Fitting a helical minibinder to a bacterial phosphotransferase subunit

How does a small protein hold on to a surface that is oily in the middle and charged toward its ends? It must cover leucine, methionine and tyrosine side chains while giving nearby acids and bases either a partner or access to water. That is the problem posed by this helical face of the N,N'-diacetylchitobiose-specific phosphotransferase enzyme IIA component.

The target sequence: MSMEETIMTLVVKSGQARSAAYEALGEAKQGRFEEAQKKMQESAQWVMEAHDIQTELLVMEARGEMDQISLIGVHAQDHLMDCMLARELITEMIELYRALSHKKDKEDGQ

The starting binder, 74 residues forming two helices joined by a loop: SRRRRRRRRALLAILRSRLRAAQPLLGAVEELLEEVENSGDDDEEGERLVRQARQLRQVVRQRIEELEALIAAA

All structures and binding outcomes here come from computation, and none has been measured. Each step makes substitutions in the binder and is compared with the current lead, the best design up to that point.

What happens to the starting design with R18→K, A21→R and P24→E? It comes out ahead in the prediction and becomes the current lead. Binder K18 keeps the salt bridge to target D78. Where alanine hardly reached, R21 lies against target R18 and H79, hydrogen bonding to both, while E24 trades proline's contact with target Y22 for a salt bridge to target R18. Added polar pairing and the removal of a helix-straining proline could both contribute.

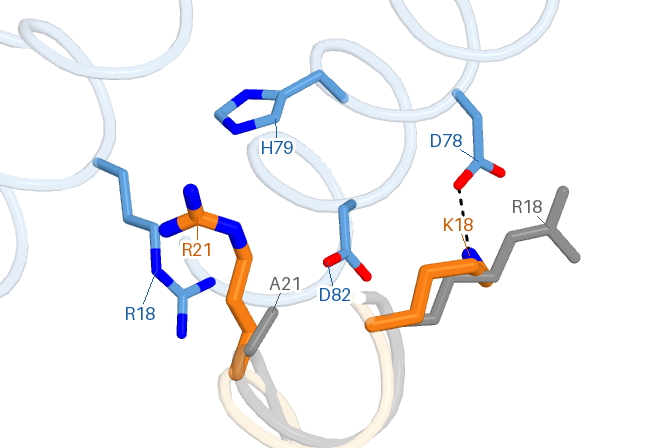
A21→R and R18→K beside target R18, D78, H79 and D82, with old side chains gray, new ones orange and target residues blue. Each close-up shows one of several predicted models, with close polar atoms joined by dashes; the text follows the consensus of the predictions, so the two can differ.

What do I14→Q, R21→T and E24→M do? Computed binding is about unchanged, and the lead stays. Q14 adds hydrogen bonds to target H75 and D78. T21 bonds to target R18 but leaves H79, and M24 exchanges its salt bridge for packing on target Y22. Gains and losses may cancel.

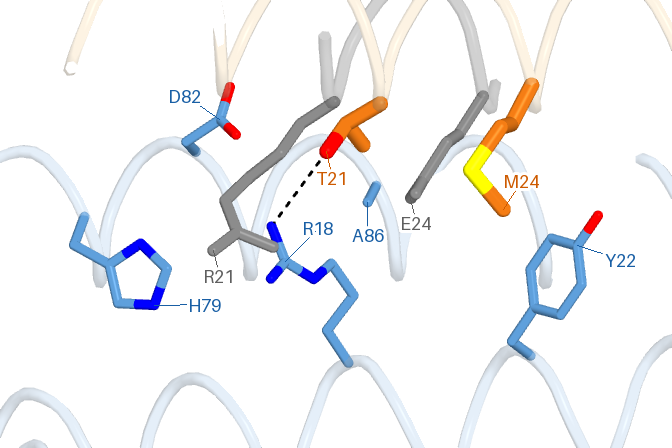
R21→T and E24→M near target R18, Y22 and H79.

How does the lead take R21→M with L49→P? The predicted effect is negative. M21 still rests on target R18 and H79, without the hydrogen bond to H79. P49 gives up leucine's packing on target A99 and L100, and binder D43 and E45 lose target K103. Proline lacks the backbone NH that a helix needs, so it is the likelier culprit.

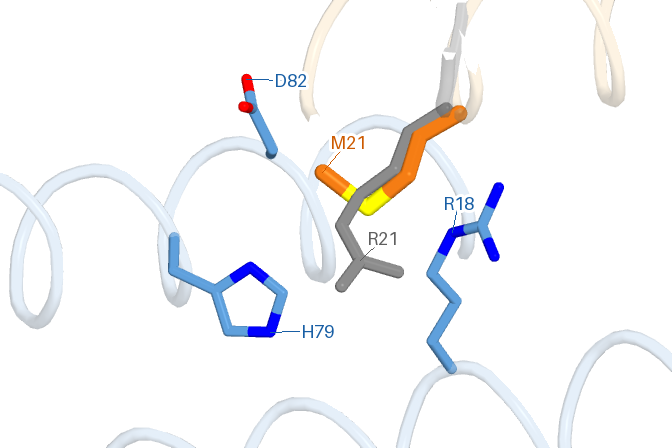
R21→M beside target R18, H79 and D82.

And E35→L, S39→T and A53→Q together? Computed binding goes down sharply, and the model cannot place the binder reliably. The original residues only graze target Y97, L100 and L96. Without a trustworthy structure, the contacts cannot explain the drop.

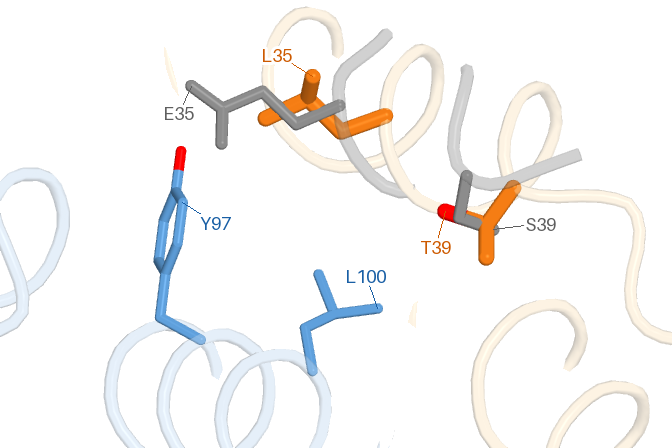
E35→L and S39→T with target Y97 and L100.

Do D41→Y and A53→V make a difference? The prediction stays about level, so neither is kept. In the loop, Y41 spreads over target L100, K103, K104 and E107, giving up aspartate's salt bridge to K103, which binder E45 now supplies. V53, like alanine, only brushes target L96.

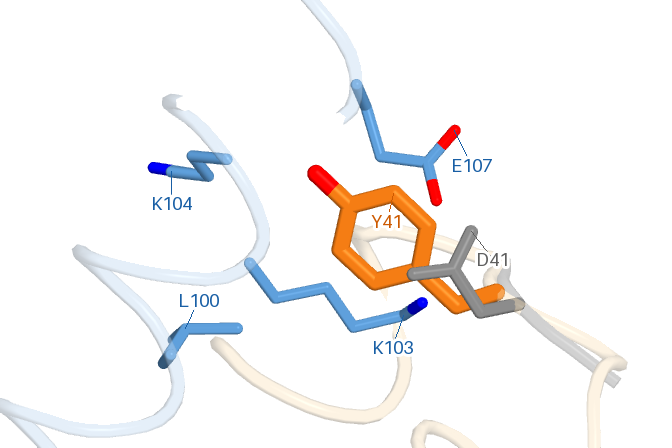
D41→Y among target L100, K103, K104 and E107.

What about E24→Q with L25→E? Binding is expected to be much the same, and the lead stands. Q24 hydrogen bonds to target R18 and rests on Y22. E25 gives up leucine's contacts with target Y22 and A86, but takes over the salt bridge to target R18 and packs on L89. Its carbon stem and charged tip apparently both find a use.

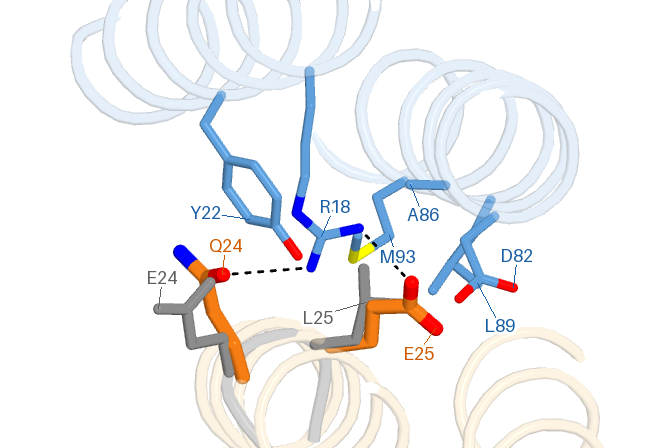
L25→E and E24→Q near target R18, Y22, A86 and L89.

What follows from R7→E, L25→F and E45→A? This variant is expected to be a much weaker binder. Position 7 stays marginal to target L71, and A45 lets go of target K103. F25 contacts target Y22, L89, I90 and M93, but binder R21 and E24 lose their bonds to target R18. The bulky ring may be displacing its neighbors.

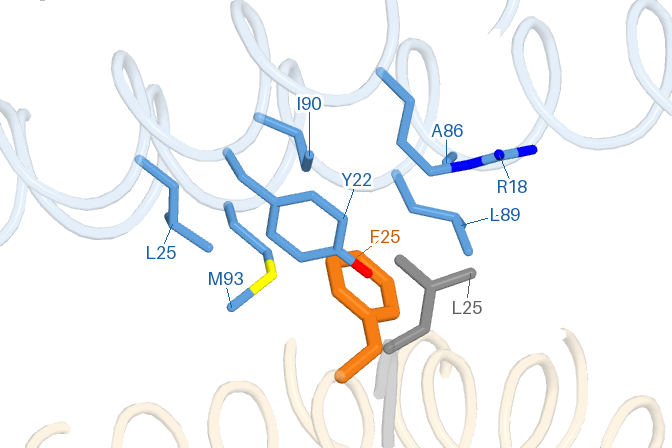
L25→F among target Y22, L89, I90 and M93.

Suppose E24→Q is paired with E35→D? The predicted effect is neutral, and neither is retained. Q24 again replaces the salt bridge to target R18 with a hydrogen bond, suggesting that its charge is dispensable. D35 packs and hydrogen bonds against target Y97, which glutamate only grazed, with no evident net gain.

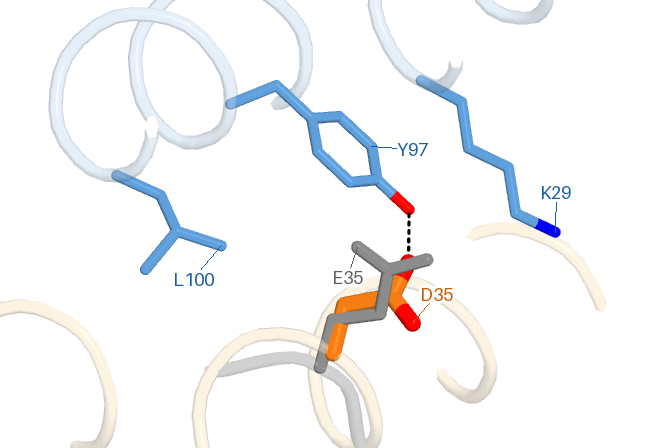
E35→D near target Y97 and L100.

Where do A28→D and D43→E leave the design? It comes out behind in the prediction. D28 leaves target M93 for target L25 and a salt bridge with K29, while E43 loses target K103. Binder R21 and E24 also lose bonds to target R18. The new charge pair may come at the cost of the wider fit.

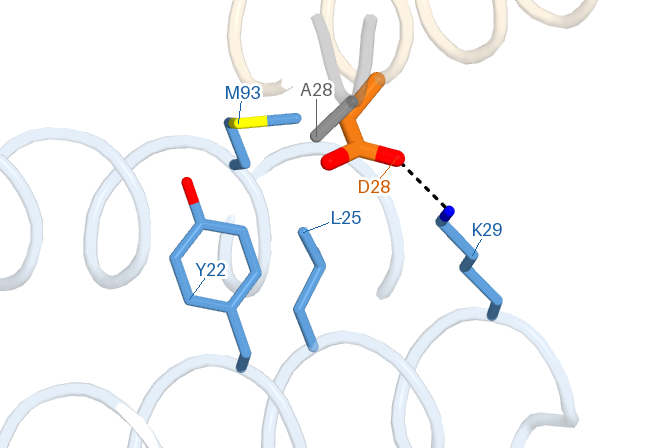
A28→D near target L25, K29 and M93.

How do R3→Q, K18→R and E45→V fare? They are predicted to impair binding. Position 3 has no lasting target contact either way, binder R18 bridges to target D78 as lysine did, and V45 still touches target K103. These contacts leave the decline unexplained.

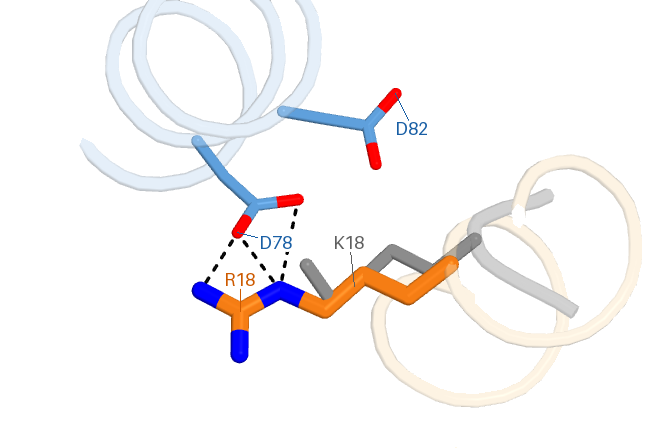
K18→R beside target D78 and D82.

What if two leucines shrink, through L25→A and L56→A? Computed binding goes down steeply. Binder L25 had met target Y22 and A86, and binder L56 had lain against target E92; the alanines barely reach the target. Lost packing is the natural inference, both across the interface and perhaps between the binder's own helices.

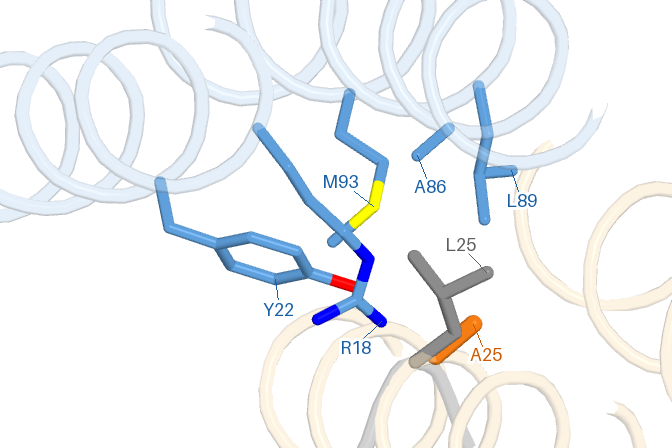
L25→A facing target Y22, A86 and L89.

Does the prediction move with E24→I and D41→Q? Hardly, and the lead is unchanged. I24 packs on target Y22 instead of pairing with target R18. Q41 leaves the target, and binder D43 also loses its salt bridge to K103. Such exposed pairs may be worth little, since water competes for their charges.

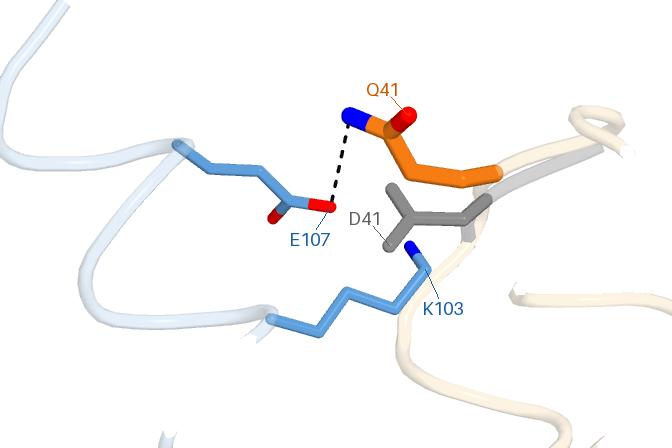
D41→Q near target K103 and E107.

What comes of R7→F with K18→I? The predicted effect is strongly negative. F7 gains packing on target L71, which arginine only skimmed. I18 still touches target D78 but cannot form a salt bridge, and a hydrocarbon beside an unpaired acid is a plausible cost. Position 7 also changed in an earlier steep drop, however, so it may share responsibility.

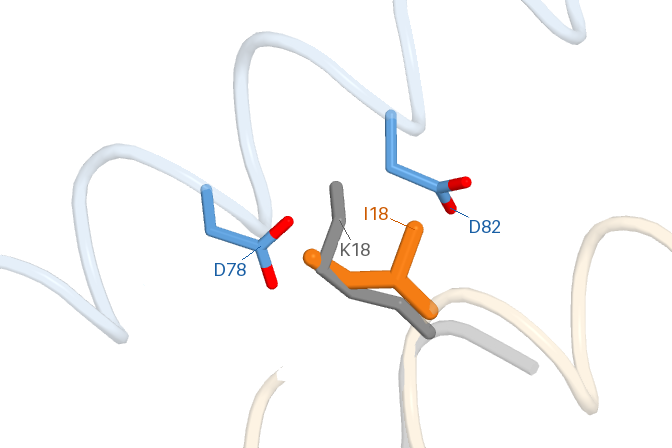
K18→I beside target D78 and D82.

How about I14→A and L32→T? The pair is predicted to improve binding, and this design becomes the current lead. A14 still touches target H75. T32 keeps leucine's contacts with target M93, L96 and Y97, and its hydroxyl allows a hydrogen bond to Y97. Binder L25 gains target L85 and L89, and binder L49 gains L96, so the smaller side chains may let the helices settle closer.

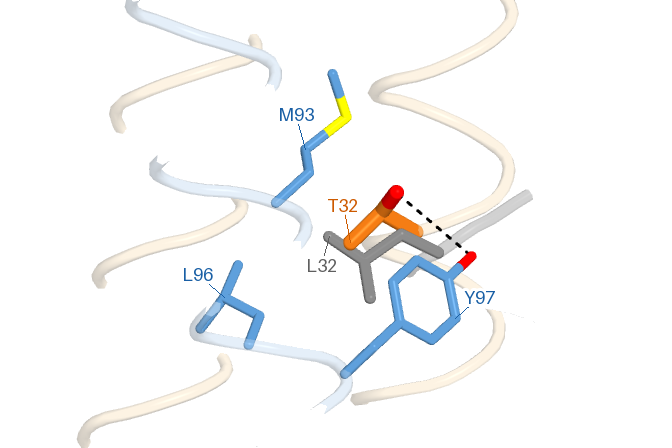
L32→T against target M93, L96 and Y97.

Do L11→T and L70→Q matter? Computed binding goes up, and both pass into the current lead. Neither leucine had a lasting target contact; T11 just grazes target L71, and Q70 stays clear. Binder R21 gains packing on target D82 as binder K18 loses a salt bridge to it. The contacts offer no clear reason, though polar residues generally suit exposed positions.

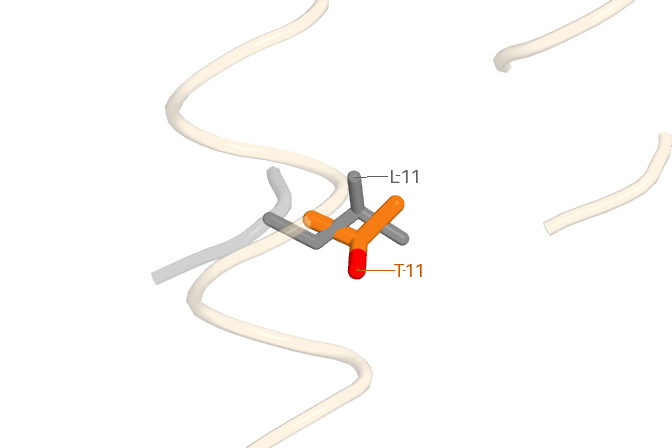
L11→T, with no target residue close enough to be drawn.

What is the effect of A10→I and L49→M? Predicted binding holds steady, and the lead remains. I10 packs on target L71 as alanine did. M49 preserves leucine's contacts with target L96, A99 and L100 and extends to K103, so either flexible hydrophobic side chain seems to fit.

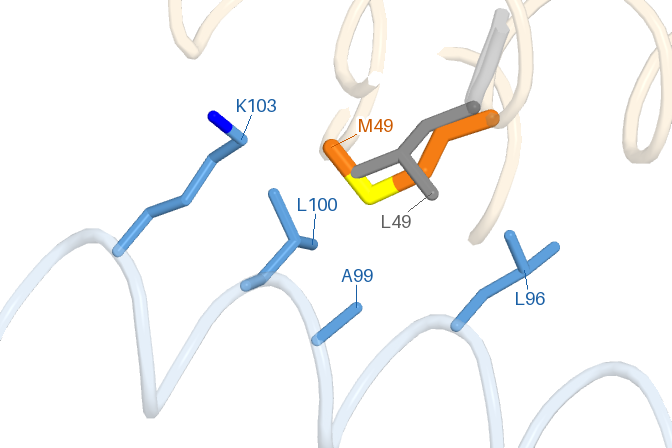
L49→M against target L96, A99, L100 and K103.

And A28→L with D41→E? The result is expected to be a weaker binder. L28 adds target Y22 and L25 to its M93 contact, but binder R21 loses target H79 and D82, and binder E24 its salt bridge. E41 leaves target K103 and stays near the like-charged E107. Both larger residues tried at 28 accompany disrupted contacts nearby, which suggests crowding.

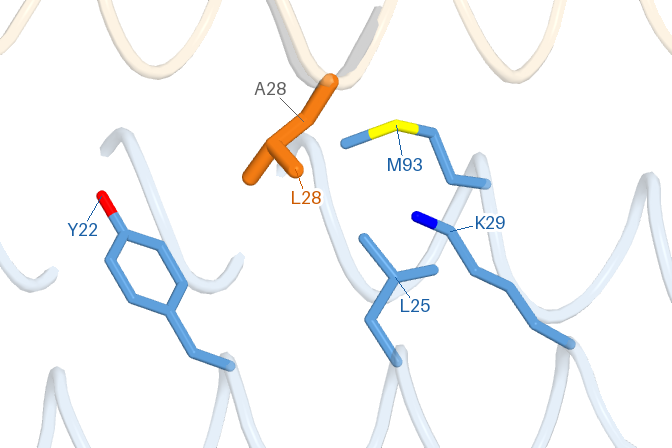
A28→L among target Y22, L25 and M93.

What happens with E45→V, V50→A and R63→F? There is no clear predicted change, so none is adopted. V45 keeps touching target K103, and position 50 stays off the interface. F63 swaps a salt bridge to target D82 for packing on L85, while binder K18 pairs with D82, perhaps compensating.

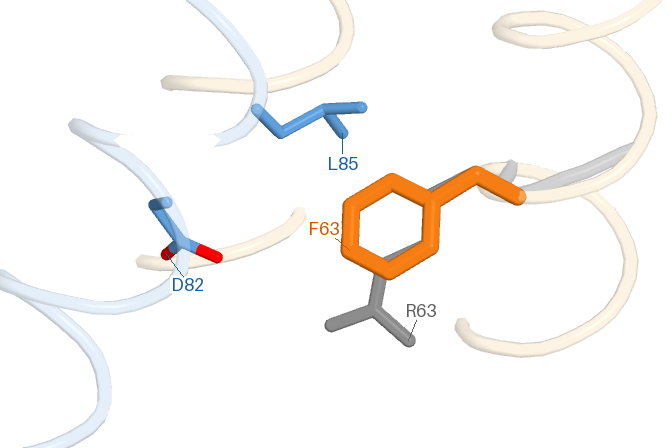
R63→F near target D82 and L85.

How do V29→L and A53→I turn out? They come out far behind in the prediction. L29 packs on target M93 as valine did, and I53 presses on target L96, which alanine only brushed. Farther along, binder K18 shifts its packing from target D78 to D82, and binder R21 loses contacts with target R18. Valine was tolerated at 53, but this greater combined bulk may lever the binder out of position.

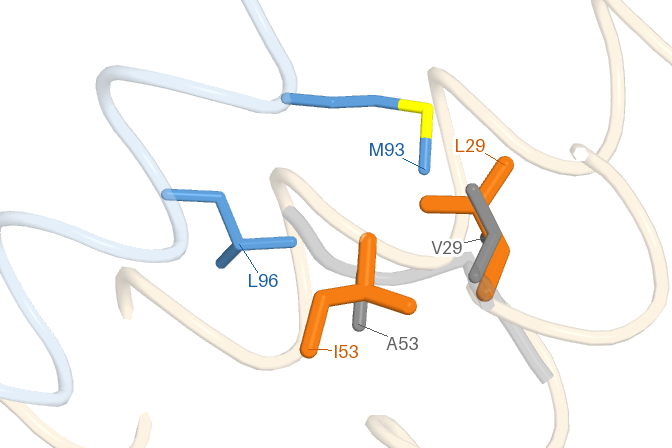
V29→L and A53→I near target M93 and L96, with the old binder laid onto the new pose.

The best design overall carries L11→T, I14→A, R18→K, A21→R, P24→E, L32→T and L70→Q. It comes out far ahead of the start in the prediction, with a confidently modelled interface.

Its sequence: SRRRRRRRRATLAALRSKLRRAQELLGAVEETLEEVENSGDDDEEGERLVRQARQLRQVVRQRIEELEAQIAAA

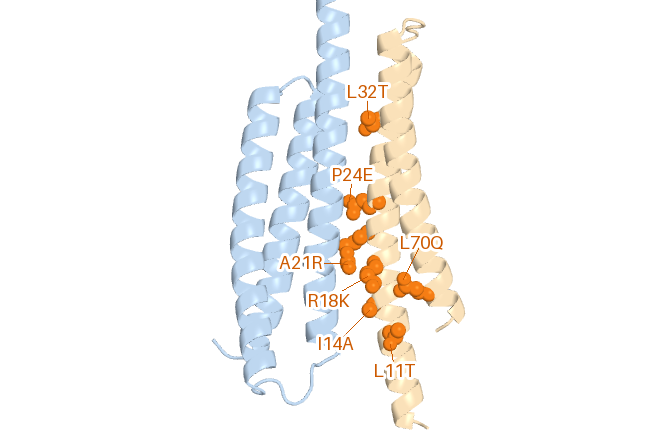
The final complex, with the target pale blue, the binder pale orange and side chains that differ from the start as orange spheres.

So what does this target want? Because substitutions came in groups, each preference is an inference. At the acidic end, the predictions favor a positive side chain at binder position 18, preferably lysine, against target D78. Arginine at 21 spans target R18, H79 and D82, though threonine was tolerated, and alanine suffices at 14 against target H75.

In the middle, they favor moderate size: binder L25 against target Y22, L85, A86 and L89, although glutamate also fits; small A28 and V29 against target M93; and T32 to pack and hydrogen bond with target Y97. On the second helix, leucine or methionine at 49 covers target L96, A99 and L100, and binder L56 lies against target E92. Binder positions 24, 41 and 63 accept varied chemistry.

The predictions argue against proline in the second helix, an uncharged hydrophobe at 18, shrinking both 25 and 56, a phenyl ring at 25, and added bulk at 28 or at 29 and 53 together. They favor side chains that let the whole binder sit well over those that merely reach more of the target.